An acidic protein surface poses a double problem for an antibody: its carboxylates are costly to remove from water, while the nonpolar patches between them are small and must be fitted closely. The target here, a DUF3870 domain-containing protein from Bacillota, presents such a surface across helices, a strand and adjoining loops. The binder is an antibody Fv with a heavy and a light chain.

Target sequence: MYNKNTVYVIGHGKTSNDNAITERFKIFFIGFIIDTETDEIVDIGCSTTIPTTEEFIAGIFVGRKFDKFYEDIEQEVIRRYFGSSQKAIVVAYKDALKKYQEVKEKYY

Starting design: VH: EVQLVQSGAEVKKPGASVKVSCKASGYTFRWFSIHWVRQAPGQGLEWIGGISIYSGKKVYRRKFQGRVTMTADTSTSTVYMELSSLRSEDTAVYYCARVIPWRFGNVWGQGTLVTVSS VL: DVQVTQSPSSLSASVGDRVTITCRSSQSLVDIVGKNKLSWYLHKPGKAPQLLIYEASNRESGVPDRFSGSGSGTDFTLTISSLQPEDFATYYCMQSYTSPYTFGQGTKVEIK

Here is the predicted structure of the unmutated complex.
């Protein structure tokens, strides 16, 4: 159950623009539940099939502020996540942040 | 309204056990750990251990190894700490605290006084 | 085990004074991401501890800006820039770099 003051913002991490038209590929994404009064990330979900991976990613993001880009978050990913979706996680973070800023400006 | 609400004060005899509850609300329970810290009368804060809700992994300070057990019930969002073979030195206020990888104890329970007396 | 040692054990100060408390760790608290795993807490009798500073220098939300943390590696400082009557408390540093997590012995701040 999420408070009515939260919003759900999904960031997408695309793998390559070379293949966007001609291939089917899986798009990595992270959904963020954000408290609009505090800008705190209260929950996440992502497009992984491995529960340990989702828990690890959640541990990077949950409890952090979503008011701006934080290099600390990017460094957590770069220095601790060694898998094929590493760059996609950072891209999804940036994409969701952009969308959240638009939501905040329009409605809050 | 992130809250940790603990069970009430306990009076125990030496050799008994005590089980303190810590009920969580207002946040996504599974992503956080709950750790326990105590303060004996006239003493500082002492870390006891913690439990990761998602994995169930537990870590205990060595002096409590074998006497402390931490468990979580995700259906009620409640963590329990059981301390056995109680001694008078275990008289303390016991706190639960919410922990995330970069912040220890941004939310605390109100404390539970456990008194061990003969 | 990593030990953290506070100085002083107690102090008396007047409202408006600048107060500094130091915390020294027996080893570096810098993790693989470059973060100092040291926190500061305020603790009043009958109340739960309150987080003031995390990762050595980050102020927790809702904590007045007169509280600041500094330092790196093994040497850390909590500063209260202008002591207020409500700041009478015992202050603790804590390392969360490695298990077992350990608190300093505490610094009692008395207002006079």
């Amino acid at each position: 159950m999420y408070n009515k003051n939260t919003v759900y913002v999904i960031g997408h991490g695309k793998t390559s623009n070379d293949n966007a038209i001609t291939e089917r590929f899986k798009i990595f994404f992270i959904g963020f539940i954000i408290d609009t009064e505090t800008d705190e990330i209260v929950d996440i979900g992502c497009s992984t099939t491995i529960p340990t991976t989702e828990e690890f990613i959640a541990g990077i993001f949950v409890g952090r502020k979503f008011d701006k880009f934080y290099e600390d978050i990017e460094q957590e990913v770069i220095r601790r996540y060694f898998g094929s979706s590493q760059k996609a996680i950072v891209v999804a973070y940036k994409d969701a942040l952009k969308k959240y800023q638009e939501v905040k400006e329009k409605y809050y | 309204e992130v809250q940790l609400v603990q069970s009430g004060a306990e009076v125990k005899k030496p050799g008994a056990s005590v089980k303190v509850s810590c009920k969580a609300s207002g946040y996504t329970f599974r992503w956080f750990s709950i750790h326990w810290v105590r303060q004996a009368p006239g003493q500082g804060l002492e870390w006891i251990g913690g439990i990761s809700i998602y994995s169930g992994k537990k870590v205990y300070r060595r002096k409590f190894q074998g006497r402390v057990t931490m468990t979580a019930d995700t259906s009620t969002s409640t963590v329990y700490m059981e301390l056995s073979s109680l001694r008078s030195e275990d008289t303390a206020v016991y706190y639960c605290a919410r922990v995330i990888p970069w912040r220890f104890g941004n939310v605390w329970g109100q404390g539970t006084l456990v008194t061990v007396s003969s | 085990d990593v030990q953290v040692t506070q100085s002083p054990s107690s102090l008396s100060a007047s409202v408006g004074d600048r107060v500094t408390i130091t915390c020294r760790s027996s080893q570096s608290l810098v993790d693989i991401v470059g973060k100092n795993k040291l926190s500061w807490y305020l603790h009043k009798p009958g109340k739960a501890p309150q987080l003031l500073i995390y990762e050595a220098s980050n102020r927790e939300s809702g904590v007045p800006d007169r509280f600041s943390g500094s330092g790196s590696g093994t040497d850390f400082t909590l500063t209260i820039s202008s002591l207020q009557p409500e700041d009478f408390a015992t202050y603790y540093c804590m390392q969360s770099y490695t298990s077992p997590y350990t608190f300093g012995q505490g610094t009692k701040v008395e207002i006079k």

All structures and outcomes below are computed predictions, judged at the binding interface, and none is measured. Residues are numbered sequentially along each chain, without an antibody numbering scheme.

At the start, the heavy chain loops cover target Val42, Asp43 and parts of the stretch from Pro51 to Arg64, while light CDR-L1 meets helical target residues between Asp72 and Arg80. Each step makes one replacement in the running best, which is initially the starting design.

## Step 1: Heavy W31K

W31K puts lysine in place of heavy Trp31, a CDR-H1 residue that hydrogen-bonds to target Asp43 and rests against Asp43, Glu54, Glu55, Ala58 and Val62. With W31K, the binder is expected to bind far less tightly, so tryptophan stays.

The variant has no reliable modelled position on the target. A positive charge might seem suited to three acidic neighbours, but a thin, flexible chain probably cannot cover the surface that the indole ring does.

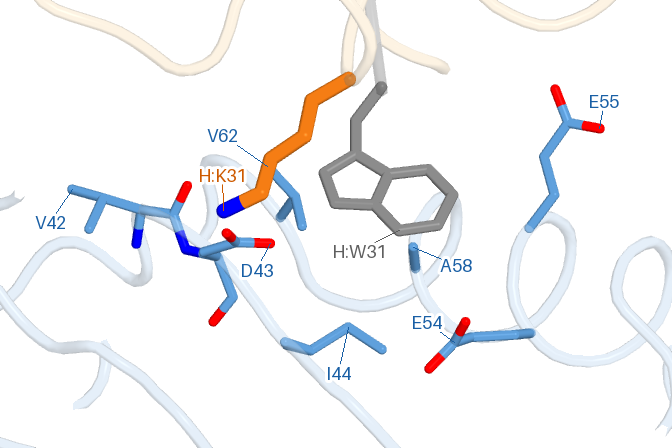
Heavy W31K laid onto the earlier design's pose, with the old side chain in gray, the new one in orange and target residues, including Asp43, Glu55 and Val62, in blue. Each close-up shows one of several predicted models, with close polar atoms joined by dashes; the description keeps to bonds found in a majority of the models.

## Step 2: Heavy Y54K

Heavy Tyr54, in CDR-H2, lies against target Pro51 and Glu55, and Y54K exchanges it for lysine. The replacement is worth a look, because it is predicted to impair binding severely. It is not kept.

No dependable complex emerges. Aromatic rings stack well on proline, and possible attraction to target Glu55 apparently cannot repay the loss of such packing.

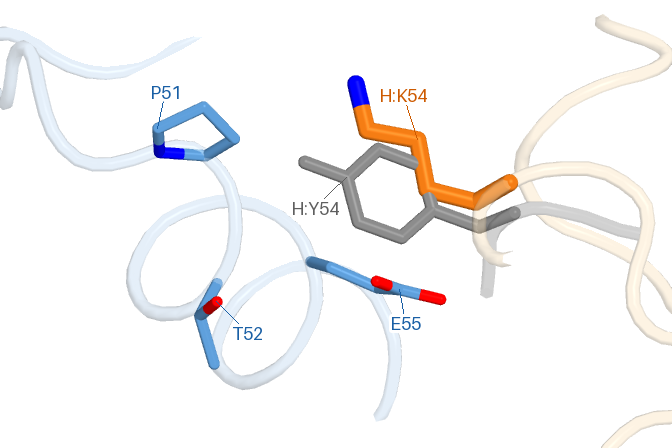
Heavy Y54K beside target Pro51, Thr52 and Glu55.

## Step 3: Heavy W102R

In CDR-H3, heavy Trp102 covers the target loop residues Gly63 and Arg64. If we introduce W102R, what we see is much looser predicted binding, and the running best stands.

The variant's placement is uncertain. Glycine leaves its backbone exposed to a flat ring, and arginine probably covers it poorly while bringing a like charge toward target Arg64.

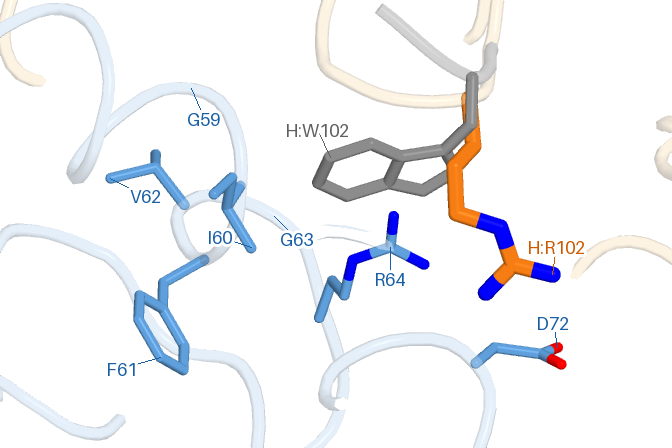
Heavy W102R laid onto the earlier design's pose, near target Val62, Gly63 and Arg64.

## Step 4: Heavy S55P

S55P places proline at heavy Ser55, a CDR-H2 residue that only grazes target Glu55. Assessed with S55P, the binder is predicted to underperform the running best, and serine remains.

The new contacts cannot be assigned with confidence. Since serine touches so little, the cause may lie in the backbone, where proline could distort the loop that presents heavy Tyr54.

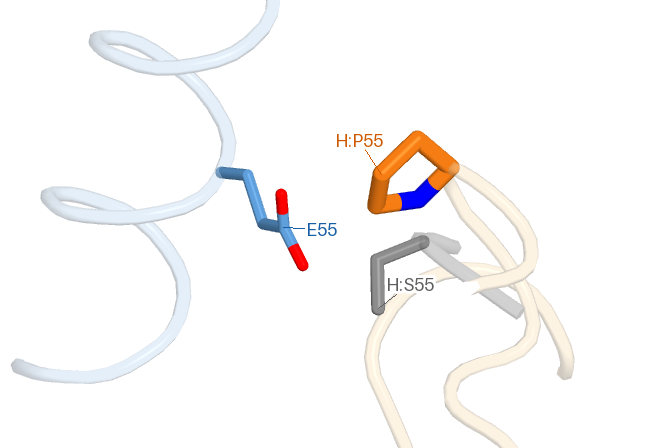
Heavy S55P next to target Glu55.

## Step 5: Heavy W31M

W31M substitutes methionine for heavy Trp31, whose ring spans the target from Asp43 to Val62. When placed in the running best, it shifts computed binding very unfavorably and is discarded.

The model settles on no trustworthy arrangement. Taken with the lysine result, this suggests that neither charge nor hydrophobicity suffices, and that the indole's breadth, its hydrogen bond or both are needed.

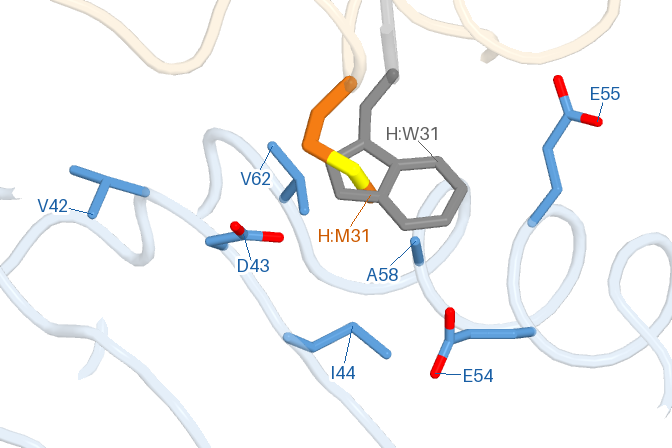
Heavy W31M among target Asp43, Glu54, Glu55, Ala58 and Val62.

## Step 6: Heavy Y54R

Y54R trades the ring of heavy Tyr54, which leans on target Pro51 and Glu55, for arginine. With Y54R, the binder is expected to bind much less tightly, and tyrosine is retained.

The bound geometry is unresolved. Arginine has a flat end group yet fares like lysine, so this helical patch seems to value a nonpolar face above a complementary charge.

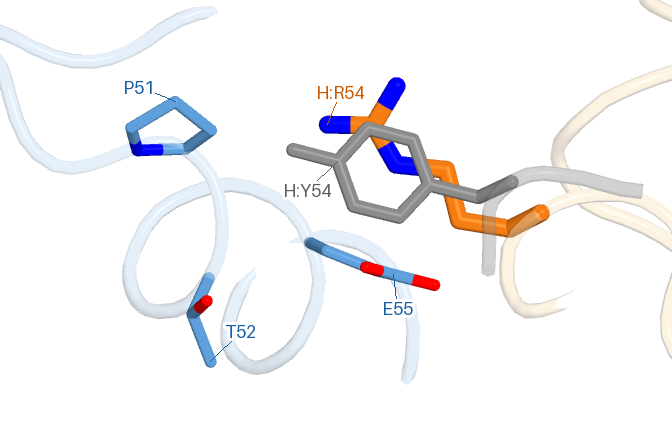
Heavy Y54R with target Pro51, Thr52 and Glu55.

## Step 7: Heavy W102F

W102F puts a smaller ring where heavy Trp102 meets target Gly63 and Arg64. The replacement merits attention because it does not appreciably move predicted binding. The running best keeps tryptophan.

Phenylalanine covers the same residues, and neighbouring heavy Arg103 gains a salt bridge to target Glu40. A single aromatic ring appears sufficient, although the new bridge could be masking a small loss.

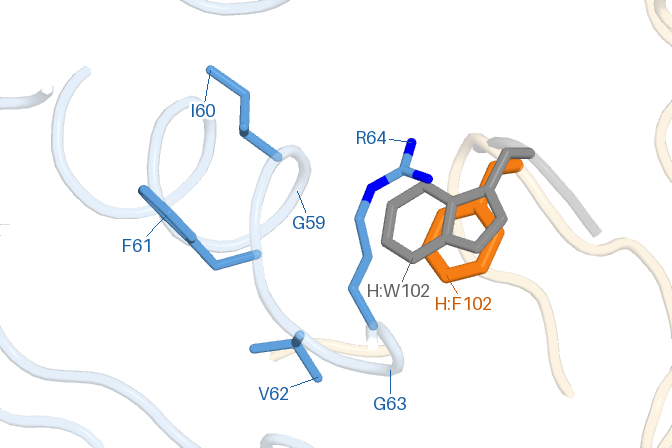
Heavy W102F against target Val62, Gly63 and Arg64.

## Step 8: Heavy R30M

Heavy Arg30, in CDR-H1, makes only glancing contact with target Asp43 and Ile44. If we introduce R30M, the prediction is far looser binding, so arginine stays.

No convincing complex is available, and the sparse original contacts do not explain so large an effect. Arginine may supply attraction to the nearby target carboxylates, which requires no close packing and which neutral methionine cannot offer.

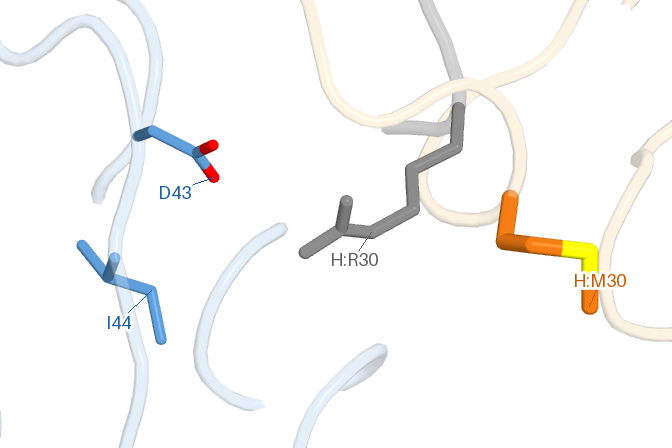
Heavy R30M near target Asp43 and Ile44.

## Step 9: Heavy K58P

K58P brings proline to heavy Lys58, a CDR-H2 residue with no persistent target contact. On assessment, the modelled binder performs like the running best, and the replacement is not carried forward.

Proline also stays clear of the target. Unlike heavy position 55, this site is perhaps far enough from the contacting residues to tolerate a restricted backbone.

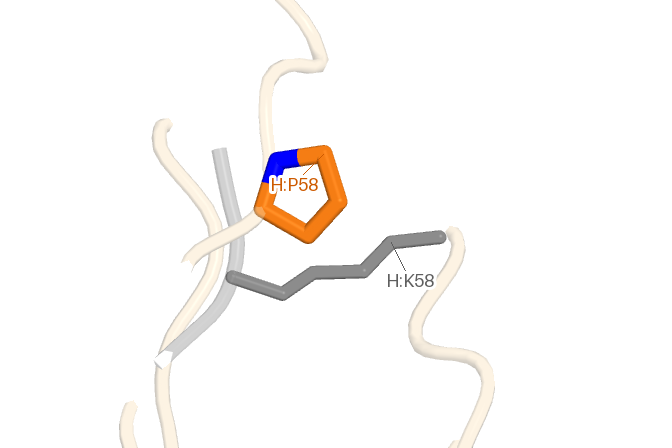
Heavy K58P, with no target residue close enough to be drawn.

## Step 10: Heavy W102D

W102D replaces heavy Trp102, the cover over target Gly63 and Arg64, with a short acid. Placed in the running best, it shifts predicted binding sharply for the worse and is dropped.

The variant cannot be positioned reliably. Aspartate could in principle pair with target Arg64, but both charge signs now fare badly here, which points to loss of the ring as the shared cause.

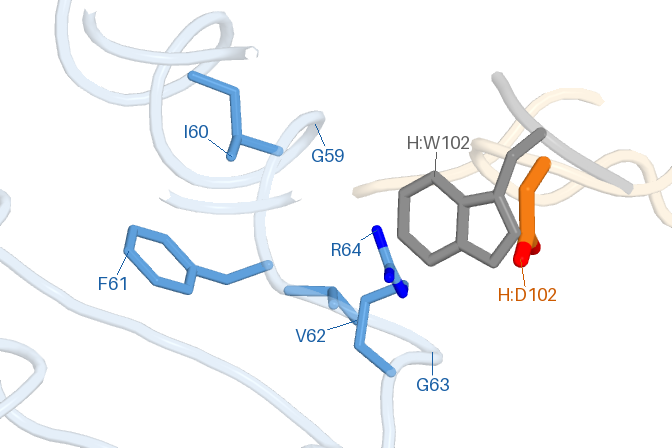
Heavy W102D beside target Val62, Gly63 and Arg64.

## Step 11: Heavy W102Q

W102Q offers target Gly63 and Arg64 a neutral amide in place of heavy Trp102. With W102Q, the binder is expected to bind less tightly, and the running best is unchanged.

The loss is smaller than with arginine or aspartate, though the contacts are again uncertain. The series suggests that an aromatic face suits this loop best, a neutral polar group less well and a charge least.

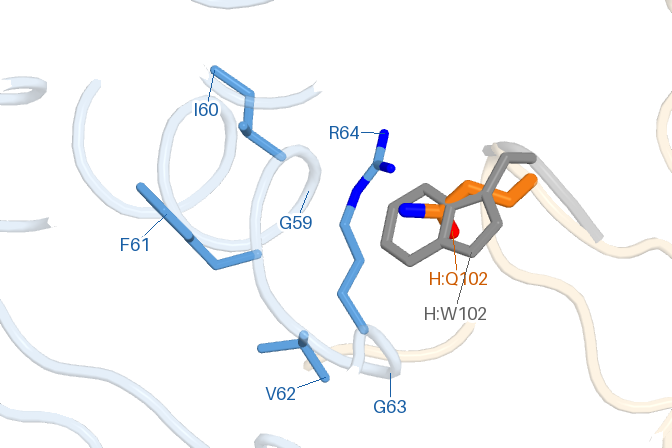
Heavy W102Q near target Val62, Gly63 and Arg64.

## Step 12: Heavy T28V

Heavy Thr28, in CDR-H1, hydrogen-bonds to the backbone of target Val42 and touches Asp43, and T28V swaps its hydroxyl for a methyl group. The replacement is worth a look, because it improves predicted binding. It enters the running best.

Valine gives up the hydrogen bond but nestles against both target Val42 and Asp43, while heavy Pro101 loses its contact with target Gly59. An interfacial hydrogen bond often merely replaces one to water, so nonpolar packing by a side chain of the same shape may be worth more here.

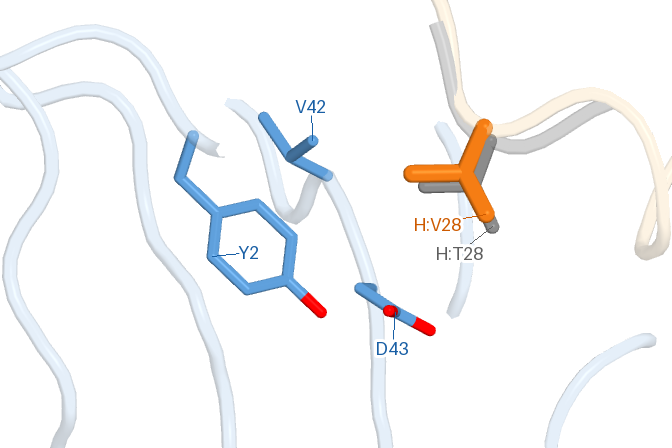
Heavy T28V with target Tyr2, Val42 and Asp43.

## Step 13: Heavy Y54F

Y54F removes just the hydroxyl from heavy Tyr54, which contacts target Pro51 and Glu55. If we introduce it into the design carrying T28V, we see steady predicted binding, and tyrosine stays.

Phenylalanine keeps both contacts. Set beside the lysine and arginine results, this implies that the ring does the work.

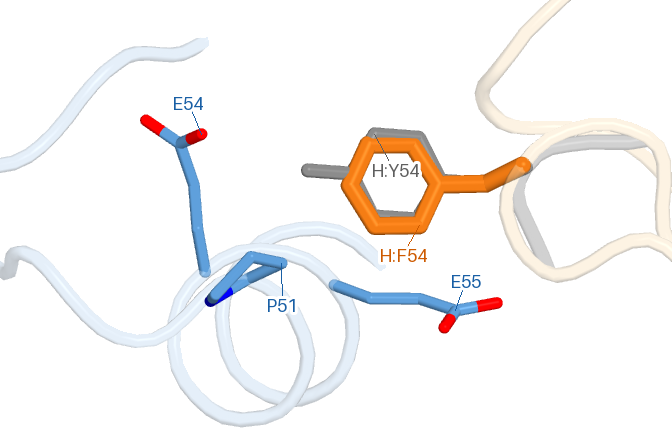
Heavy Y54F against target Pro51, Glu54 and Glu55.

## Step 14: Heavy V28R

V28R puts arginine at heavy Val28, now seated on target Val42 and Asp43. Assessed with V28R, the binder is computed to underperform the running best, so valine is kept.

Arginine touches target Asp43 and forms a salt bridge with it, but leaves Val42. Heavy Arg30, which bridges to target Asp43 in the running best, switches to target Glu54, and light Val33 picks up contact with target Gln75. The new charge thus seems to displace an existing partner of that aspartate while sacrificing a compact fit.

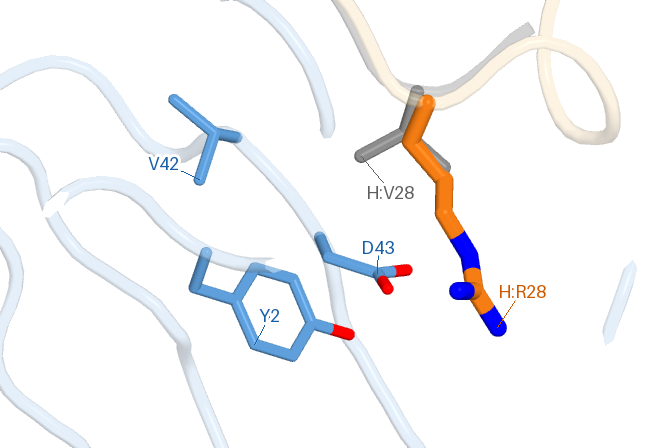
Heavy V28R beside target Tyr2, Val42 and Asp43.

## Step 15: Heavy I100L

Heavy Ile100, in CDR-H3, rests on target Val62. I100L, when placed in the running best, shifts predicted binding favorably and is carried forward with T28V.

Leucine still meets target Val62. In addition, heavy Pro101 regains target Gly59, and heavy Trp102 forms a hydrogen bond to the backbone of target Val62. Moving the side chain's branch away from the backbone probably lets the loop settle more snugly.

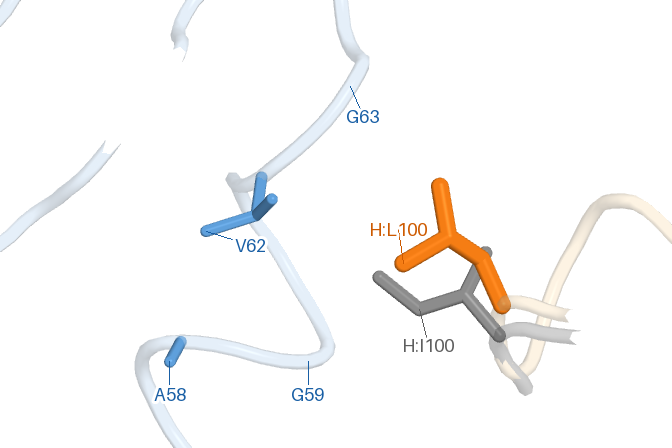
Heavy I100L among target Ala58, Gly59, Val62 and Gly63.

## Step 16: Heavy N106D

N106D converts heavy Asn106, a CDR-H3 residue without lasting target contact, from an amide to an acid. With N106D, the binder is expected to bind more tightly, and the replacement joins T28V and I100L.

Aspartate makes no consistent contact either, so the interface does not explain the gain. An influence on loop conformation is possible but remains conjecture.

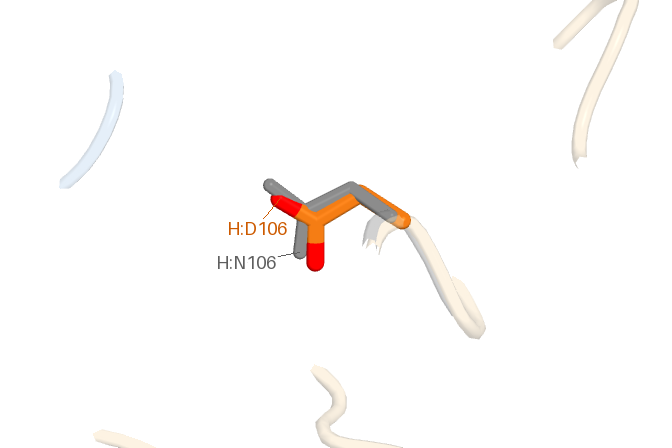
Heavy N106D, with no target residue near enough to appear.

## Step 17: Heavy R103Y

R103Y installs tyrosine at heavy Arg103, a CDR-H3 residue that just brushes target Gly63. The replacement deserves notice because it impairs modelled binding. Arginine is retained.

Tyrosine finds no stable contact. A close approach between light Glu55 and target Glu76 disappears, which should if anything relieve repulsion, so the contacts leave the result unexplained. Arginine may contribute longer-range attraction to the acidic surface.

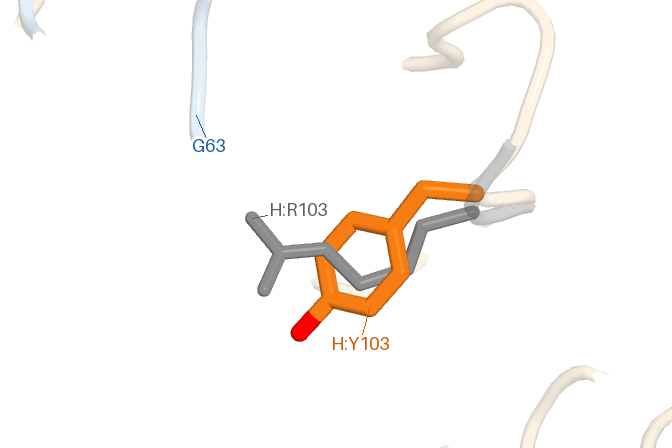
Heavy R103Y near target Gly63.

## Step 18: Heavy Y54F

Y54F is now made in the design with the altered CDR-H3, where heavy Tyr54 still lies on target Pro51 and Glu55. If we introduce it here, predicted binding holds steady, and the running best does not change.

Phenylalanine again preserves both contacts. Agreement in two backgrounds strengthens the inference that the hydroxyl is dispensable.

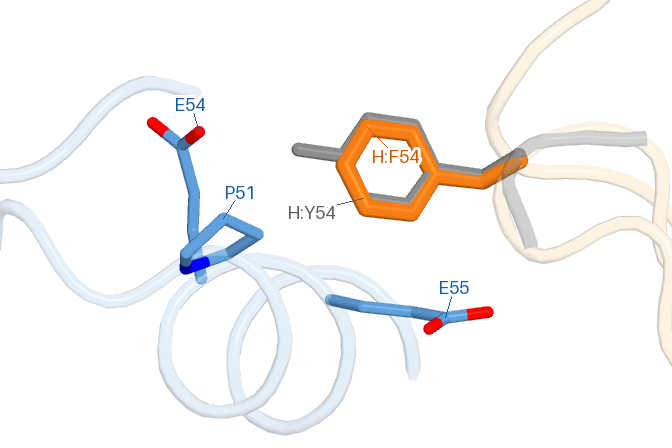
Heavy Y54F with target Pro51, Glu54 and Glu55.

## The resulting design

The overall best carries heavy T28V+I100L+N106D. It is predicted to bind far better than the starting design, with moderate confidence in the modelled interface.

Final design: VH: EVQLVQSGAEVKKPGASVKVSCKASGYVFRWFSIHWVRQAPGQGLEWIGGISIYSGKKVYRRKFQGRVTMTADTSTSTVYMELSSLRSEDTAVYYCARVLPWRFGDVWGQGTLVTVSS VL: DVQVTQSPSSLSASVGDRVTITCRSSQSLVDIVGKNKLSWYLHKPGKAPQLLIYEASNRESGVPDRFSGSGSGTDFTLTISSLQPEDFATYYCMQSYTSPYTFGQGTKVEIK

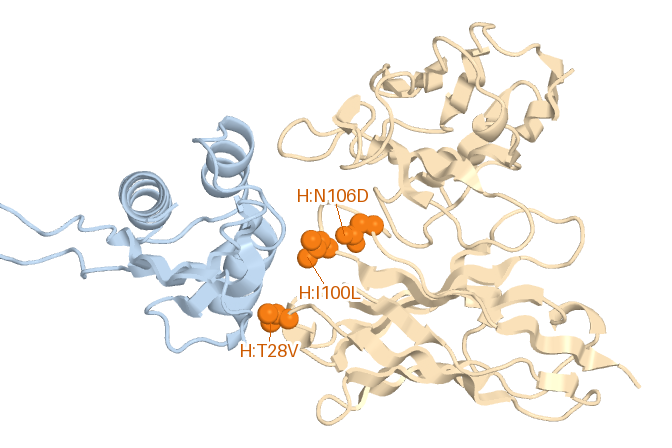
The whole final complex, with the target in pale blue, the binder in pale orange and the side chains of heavy T28V+I100L+N106D as orange spheres.

The predictions favor a binder built on three aromatic heavy chain residues. Position 31 calls for tryptophan, reaching from target Asp43 to Val62. Position 54 takes tyrosine or phenylalanine against target Pro51 and Glu55, and position 102 takes tryptophan or phenylalanine over target Gly63 and Arg64. Around them, aliphatic side chains are preferred: heavy Val28 at the target strand, and heavy Leu100, which joins heavy Phe32 on target Val62.

The predictions also favor keeping heavy Arg30, paired with target Asp43, along with heavy Arg103 and Asp106, whose roles are less clear. Heavy Ser52 hydrogen-bonds to target Glu55, light Lys35 pairs with target Asp72, and light Ile32 and Val33 lie along the target helix around Arg80, although no step tests these positions.

The replacements to avoid are those that trade a contacting ring for a charged or flexible chain, put proline at heavy position 55, or add a competing arginine at heavy position 28. Acidic as this target is, the modelled gains come from conservative replacements that leave its aromatic partners and the existing arginines in place.